# Interface mutations in a minibinder designed against Arabidopsis DIR1

The starting design was a helical minibinder of 68 residues, modelled with its first two helices against DIR1, a putative lipid-transfer protein from Arabidopsis thaliana. All structures and all effects of mutations were computed predictions, not measurements.

Target sequence: AIDLCGMSQDELNECKPAVSKENPTSPSQPCCTALQHADFACLCGYKNSPWLGSFGVDPELASALPKQCGLANAPTC

Starting binder sequence: GLEEAFAKAAKKTTDEDIRDKIWDNLLAYEGKRQKAAASGGSEEEMEEIEEAAEEAIEELEEEIERRQ

The two are predicted to dock like this:
Amino acid sequence: AIDLCGMSQDELNECKPAVSKENPTSPSQPCCTALQHADFACLCGYKNSPWLGSFGVDPELASALPKQCGLANAPTC
Amino acid sequence: GLEEAFAKAAKKTTDEDIRDKIWDNLLAYEGKRQKAAASGGSEEEMEEIEEAAEEAIEELEEEIERRQ
Repeated sequence: AIDLCGMSQDELNECKPAVSKENPTSPSQPCCTALQHADFACLCGYKNSPWLGSFGVDPELASALPKQCGLANAPTC
Repeated sequence: GLEEAFAKAAKKTTDEDIRDKIWDNLLAYEGKRQKAAASGGSEEEMEEIEEAAEEAIEELEEEIERRQ
């Protein structure tokens, strides 16, 4: 298993529906649990990456996700 | 990096199974690059990661063509 920004691929994929442009969902509990150990500075570095849009990720939803999970330590990208 | 190449491949198809595979390979590529960079990985290690990613992209693009 390979981690990206402190999150495994399974954990990243668990959060993906909550940051999708089409039909976004509320973040699942496993997603929010995974975000507790995520490297937010690392994730913020990907916010403006052009490849996010190719996979349907909304960068604004991604930026808001930690706050949706109630995480007080999330930096603002 | 090869992030744009993965994104370009994803734009060639609307098949969600293939797009999920492309996404998973991109995440694996990015994770391997970060881990190698964080641990001071050698130039050879970085080249192996990129070569594997290029092969994955090529295979996925071939699958896209087969389904058209």

On binder helix 1, Glu3 and Ala7 lay against target Trp51, and Ala10 against target Phe55. Helix 2 covered the same aromatic pair with Ile22, Trp23 and Leu26, while its Arg19 formed a hydrogen bond to the backbone of target Ser54. Binder Trp23 also leaned on target Lys16 and hydrogen-bonded to target Asn13. Beside it, binder Asp24 bonded to target Asn13 and, through a backbone interaction, Gln9, and binder Leu27 met target Gln9 and Leu12.

Farther along helix 2, Glu30 and Gln34 both touched target Leu4 and hydrogen-bonded to target Tyr46. Binder Gln34 also bonded to the backbone of target Cys5, and binder Lys32 rested on target Ile2. Each candidate was made by mutating the best binder so far, called the template.

## Candidate 1

Glutamate in place of Lys8 was predicted to leave binding about the same, and the template was kept. Neither side chain made a lasting contact with DIR1, which probably explains why this helix 1 position tolerated a reversal of charge.

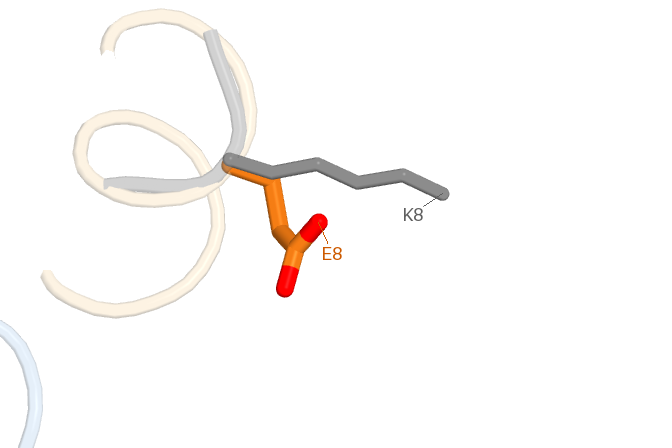
Glutamate (orange) in place of binder Lys8 (gray), with no target residue (blue in other close-ups) near enough to be drawn. Each close-up shows one of several predicted models, with close polar atoms joined by dashes; some don't hold up in repeat predictions, and the text doesn't count them.

## Candidate 2

With glutamate in place of Lys11, predicted binding was essentially unchanged, so the mutation was not adopted. The lysine, on helix 1, had only grazed target Ser54, whereas glutamate lay against it and formed a hydrogen bond. A carboxylate is a natural partner for serine, but competition from water may have left little net gain.

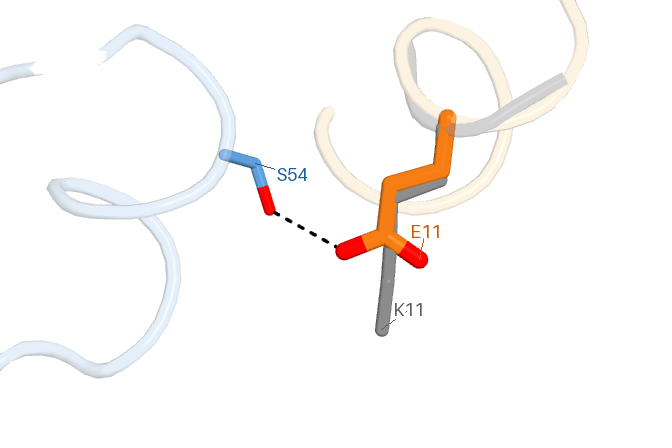
Glutamate in place of binder Lys11, shown with target Ser54.

## Candidate 3

Asparagine in place of Asp24, together with leucine in place of Ala28, was predicted to be harmless but of no benefit, and the template stood. On helix 2, Asn24 kept the hydrogen bond to target Asn13 but lost the backbone bond to target Gln9. Leu28 reached target Ile2 and Gln9, which alanine had scarcely met.

Elsewhere, binder Glu3 gained contact with target Tyr46 and binder Lys35 with target Ile2, while binder Trp23 and Glu30 lost their packing against target Trp51 and Tyr46, respectively. These gains and losses may have cancelled.

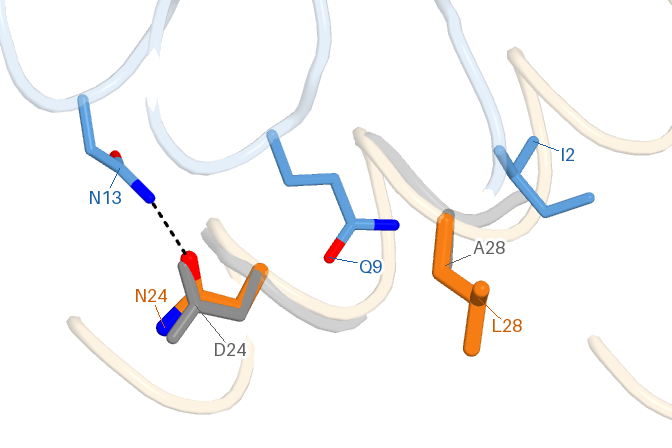
Asparagine in place of binder Asp24 and leucine in place of Ala28, with target Ile2, Gln9 and Asn13.

## Candidate 4

This candidate carried leucine in place of Trp23 and alanine in place of Gln34. It was predicted to impair binding and was dropped. Leu23 still touched target Lys16 and Phe55, but it had no indole NH to offer target Asn13 and did not reach target Trp51. Ala34 gave up the contacts with target Leu4, Cys5 and Tyr46.

Binder Asp24 gained a salt bridge to target Lys16, but binder Leu27 and Glu30 lost packing against target Leu12 and Tyr46, respectively. Both mutations removed hydrogen bonds from helix 2, so either could have contributed.

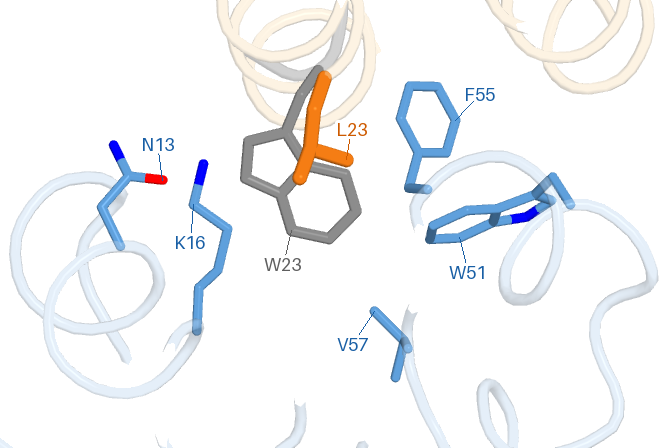
Leucine in place of binder Trp23, with target Asn13, Lys16, Trp51, Phe55 and Val57.

## Candidate 5

Isoleucine in place of Gln34 was predicted to be harmful and was not retained. It fitted against target Leu4 and Tyr46, but a hydrocarbon side chain could not reproduce the amide's hydrogen bonds to target Tyr46 and the Cys5 backbone. Binder Leu26 also left target Phe55, while binder Glu4 met target Pro50. Nonpolar contact alone seemed a poor substitute for glutamine at this end of the interface.

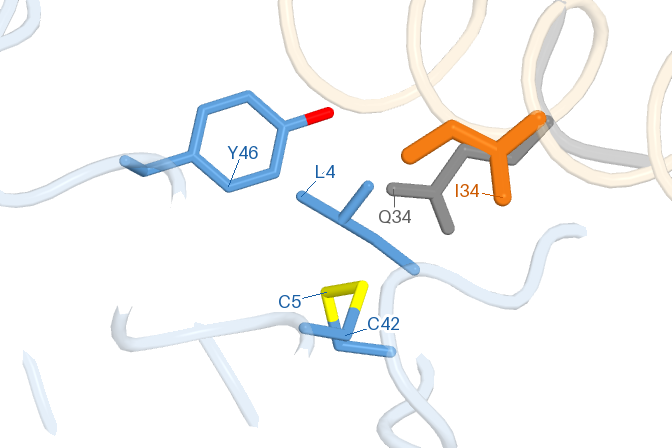
Isoleucine in place of binder Gln34, with target Leu4, Cys5, Cys42 and Tyr46.

## Candidate 6

No appreciable change in binding was predicted for threonine in place of Ala7 with serine in place of Ala28, and neither was kept. On helix 1, Thr7 touched target Ser54 instead of Trp51. Ser28, like alanine, only brushed target Ile2 and Gln9. Binder Trp23 and Leu27 picked up target Leu52 and Trp51, respectively, while binder Glu30 lost its packing with target Tyr46. Both sites apparently had room for a small polar residue.

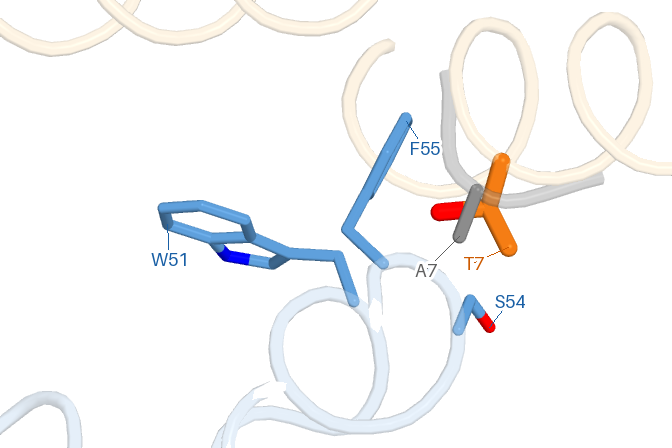
Threonine in place of binder Ala7, with target Trp51, Ser54 and Phe55.

## Candidate 7

Isoleucine in place of Glu3 was predicted to be neutral, leaving the template unchanged. Near the start of helix 1, Ile3 retained contact with target Trp51 and added target Tyr46, both suitable neighbors for a nonpolar side chain. Target Trp51, however, gained binder Glu4 and Lys11 as partners while losing binder Trp23 and Leu26. Packing around this ring appeared to have been redistributed without being improved.

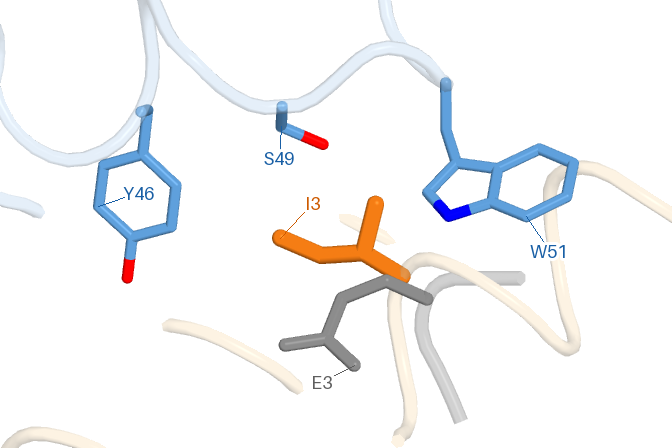
Isoleucine in place of binder Glu3, with target Tyr46, Ser49 and Trp51.

## Candidate 8

Lysine in place of Ala7 and leucine in place of Ala10 were together predicted to impair binding, and were discarded. Lys7 lost target Trp51 and only skimmed target Pro50 and Ser54. Leu10 kept target Phe55 and added Ser54.

Target Trp51 gained packing from binder Phe6 and a hydrogen bond from binder Glu30 but parted from binder Trp23, and binder Arg19 lost its bond to the target Ser54 backbone. Larger residues on this face of helix 1 may have disturbed a close fit, although the two mutations were not tested separately.

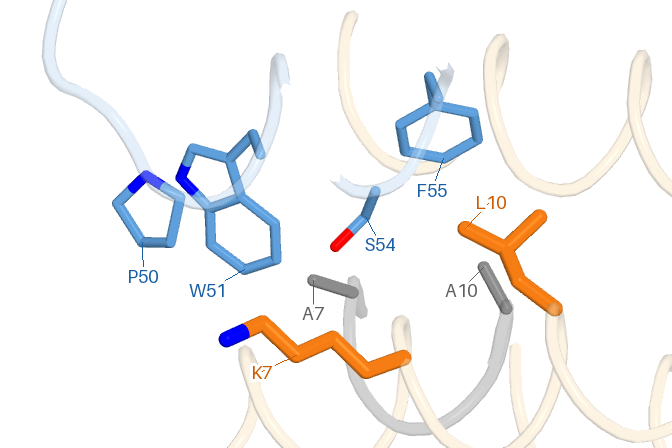
Leucine in place of binder Ala10 and lysine in place of Ala7, with target Pro50, Trp51, Ser54 and Phe55.

## Candidate 9

Threonine in place of Trp23 was predicted to impair binding severely, and the template was kept. The complex could not be modelled reliably, so no new contacts could be assigned. Tryptophan had spanned target Lys16, Trp51 and Phe55 while hydrogen-bonding to target Asn13. Threonine was presumably too small to do the same, and its branched side chain is also less suited to a helix.

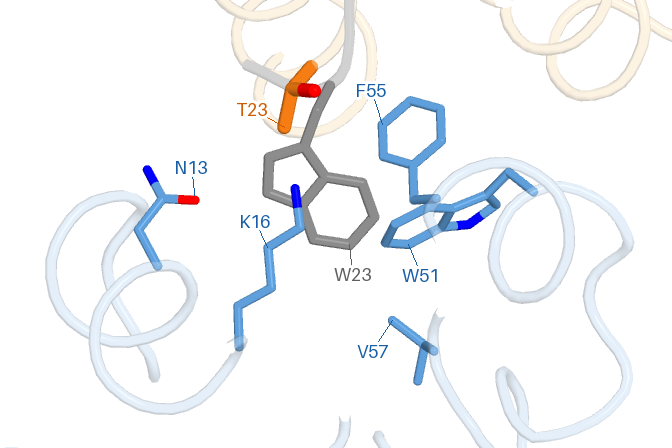
Threonine in place of binder Trp23, with target Asn13, Lys16, Trp51, Phe55 and Val57.

## Candidate 10

The combination of leucine in place of Asp24 and glutamate in place of Gln34 was predicted to be harmful and was set aside. Leu24 exchanged hydrogen bonding for packing against target Gln9 and Leu12. Glu34 held no stable contact, perhaps because a carboxylate cannot donate hydrogen bonds as an amide can.

The binder also shifted on the target. Its Asp20 formed a salt bridge with target Lys16 and its Glu4 met target Trp51, but its Trp23 lost target Asn13 and Lys16, and its Arg19 lost the target Ser54 backbone. The cost could not be assigned to either mutation alone.

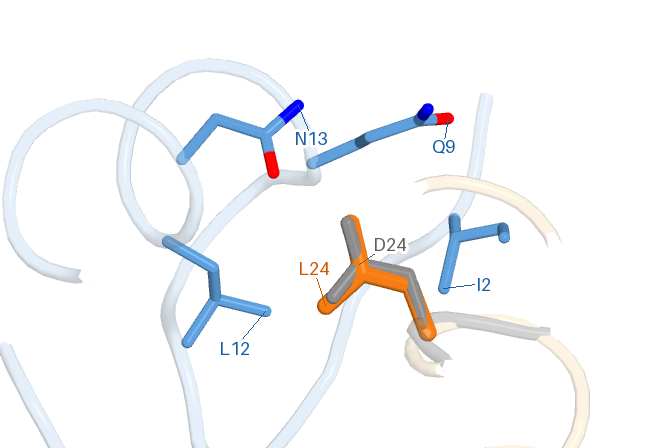
Leucine in place of binder Asp24, with the old binder laid onto the new pose and target Ile2, Gln9, Leu12 and Asn13 drawn.

## Candidate 11

With isoleucine in place of Ala10 and asparagine in place of Trp23, binding was predicted to be greatly impaired, and neither mutation was carried forward. No dependable arrangement of the complex emerged. Both original residues had touched target Phe55. Given candidate 9, removal of the tryptophan ring was a plausible cause, though added bulk at position 10 may have contributed.

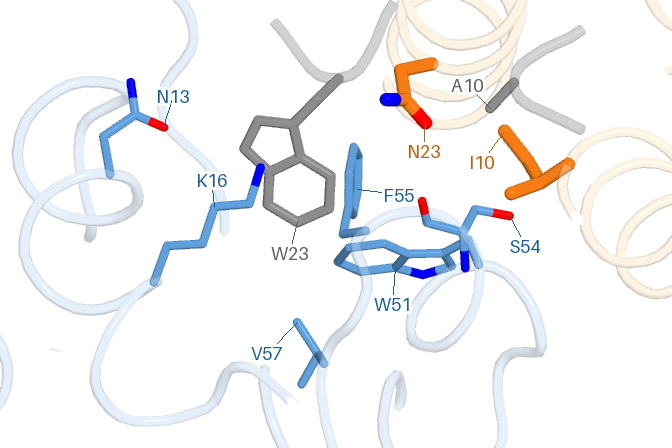
Asparagine in place of binder Trp23 and isoleucine in place of Ala10, with target Asn13, Lys16, Trp51, Ser54, Phe55 and Val57.

## Candidate 12

Leucine in place of Glu30, paired with glutamine in place of Lys35, was predicted to improve binding, and this candidate became the template. On helix 2, Leu30 gave up the hydrogen bond to target Tyr46 but nestled among target Leu4, Tyr46 and Trp51, the last of which lost contact with binder Trp23. Gln35 made only a glancing contact with target Ile2, where lysine had had no steady partner.

This largely nonpolar patch probably suited leucine better than a carboxylate, which is costly to remove from water. A contribution from Gln35 could not be excluded.

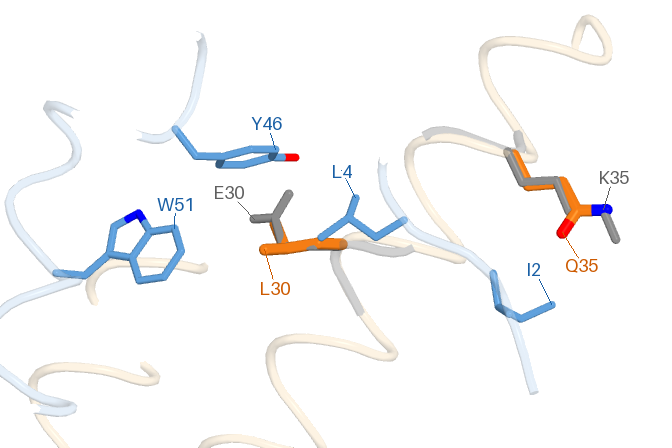
Leucine in place of binder Glu30 and glutamine in place of Lys35, with target Ile2, Leu4, Tyr46 and Trp51.

## Candidate 13

Glutamate in place of Ala7 with alanine in place of Gln34 was predicted to be slightly harmful, so the template stayed. Glu7 kept target Trp51 and added packing and a hydrogen bond with target Ser54. Ala34 lost the bond to the target Cys5 backbone and hardly reached target Leu4.

Binder Trp23 regained target Trp51, while binder Lys11 and Leu30 drew away from target Ser54 and Tyr46, respectively. The decline agreed with earlier replacements of Gln34, and the new contacts of Glu7 may have softened it.

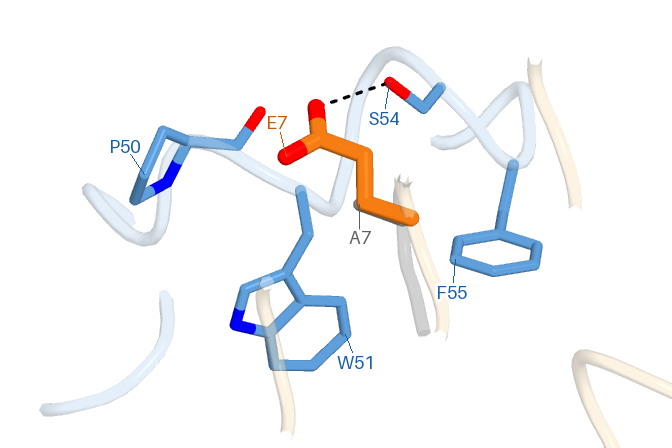
Glutamate in place of binder Ala7, with target Pro50, Trp51, Ser54 and Phe55.

## Candidate 14

This candidate had leucine in place of Trp23 and glutamine in place of Leu30. It was predicted to be very harmful and was rejected. Leu23 stayed against target Lys16 and Phe55 but lost target Val57 and the hydrogen bond to target Asn13. Gln30 touched and hydrogen-bonded to target Tyr46 but no longer met target Leu4 or Trp51.

Binder Ala7, Lys11 and Leu27 also lost target Trp51, Ser54 and Gln9, respectively. A new salt bridge from binder Asp24 to target Lys16 apparently could not offset thinner nonpolar packing along helix 2.

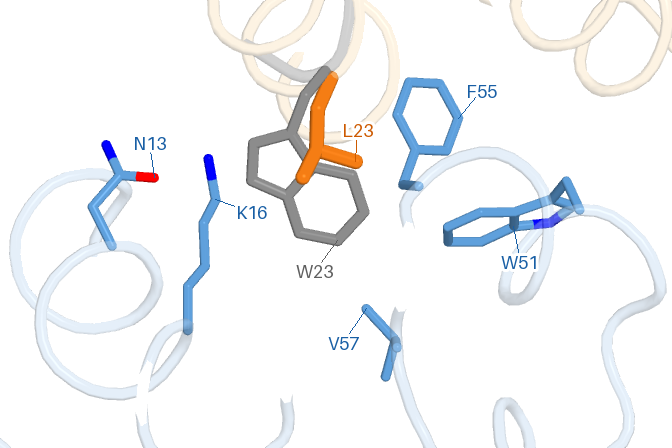
Leucine in place of binder Trp23, shown with target Asn13, Lys16, Trp51, Phe55 and Val57.

## Candidate 15

Asparagine in place of Asp24, this time alone, was predicted to improve binding slightly and entered the template. Asn24 preserved the hydrogen bond to target Asn13 and the backbone bond to target Gln9, and also packed against that glutamine. Binder Gln34 lost contact with target Leu4. A neutral amide may have sat more comfortably than a charge beside these uncharged polar residues.

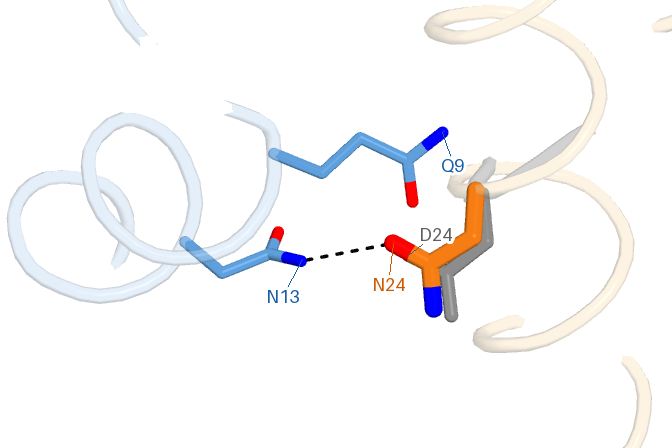
Asparagine in place of binder Asp24, with target Gln9 and Asn13.

## Candidate 16

Leucine in place of Ala28 was predicted to be helpful and was carried forward. Alanine had been only marginally in contact with target Gln9, whereas leucine extended to target Ile2, probably burying more nonpolar surface near the target's N terminus.

Asn24 and Leu28 together had brought no predicted gain in candidate 3. Their benefit therefore seemed to depend on the background containing Leu30 and Gln35, although the contacts did not clearly show why.

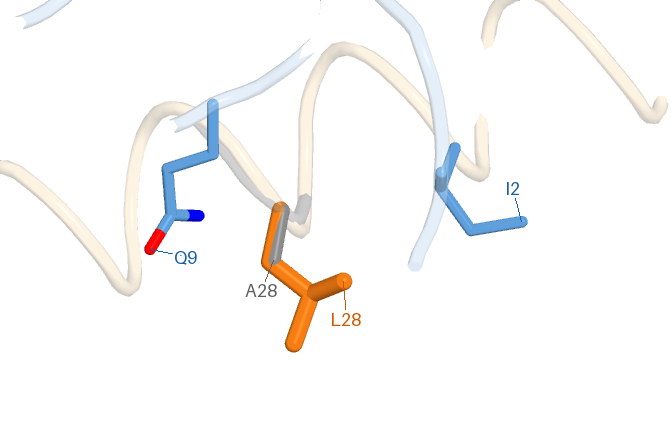
Leucine in place of binder Ala28, with target Ile2 and Gln9.

## Candidate 17

With glutamate in place of Lys11 and arginine in place of Lys32, binding was predicted to improve slightly, and both were adopted. Glu11 turned a faint contact with target Ser54 into packing and a hydrogen bond. On helix 2, Arg32 lay against target Ile2 as lysine had. The new bond may have helped, but Glu11 alone had been neutral in candidate 2, so the source of the gain remained unresolved.

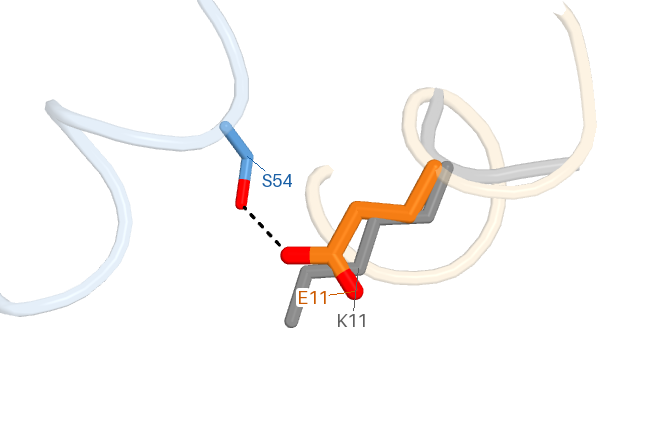
Glutamate in place of binder Lys11, with target Ser54.

## The final design and the preferences of DIR1

Candidate 17 was the best design overall, with a confidently modelled interface and much better predicted binding than the start. Its new residues were Glu11, Asn24, Leu28, Leu30, Arg32 and Gln35.

Final binder sequence: GLEEAFAKAAEKTTDEDIRDKIWNNLLLYLGRRQQAAASGGSEEEMEEIEEAAEEAIEELEEEIERRQ

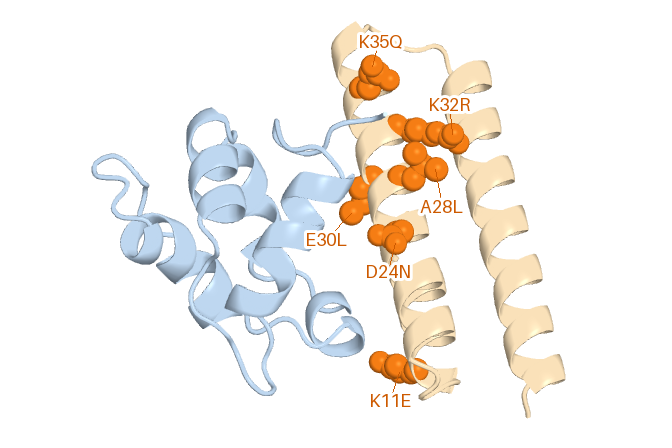
The final complex, with the target in pale blue, the binder in pale orange and the side chains that differ from the start as orange spheres.

The predictions favored a binder anchored by tryptophan at position 23, where a large ring could cover target Lys16 and Phe55 and hydrogen-bond to target Asn13. Around it they favored a nonpolar face on helix 2, with Leu30 against target Leu4, Tyr46 and Trp51, and Leu28 against target Ile2. Binder Ile22, Leu26 and Leu27 completed this face but were never varied, nor was Arg19, which bonded to the target Ser54 backbone.

Neutral amides were favored where the target offered polar partners: glutamine at binder position 34 for the target Cys5 backbone and, more modestly, asparagine at 24 for target Asn13. On helix 1, Ala7 and Ala10 sat close to target Trp51 and Phe55, while positions 3, 8 and 11 tolerated the changes tried.

The predictions argued against shrinking Trp23, replacing Gln34 with a nonpolar or acidic residue, or placing bulky residues at both 7 and 10. An extra hydrogen bond or salt bridge did not by itself ensure better predicted binding, and mutations that were neutral in one template could be helpful in another.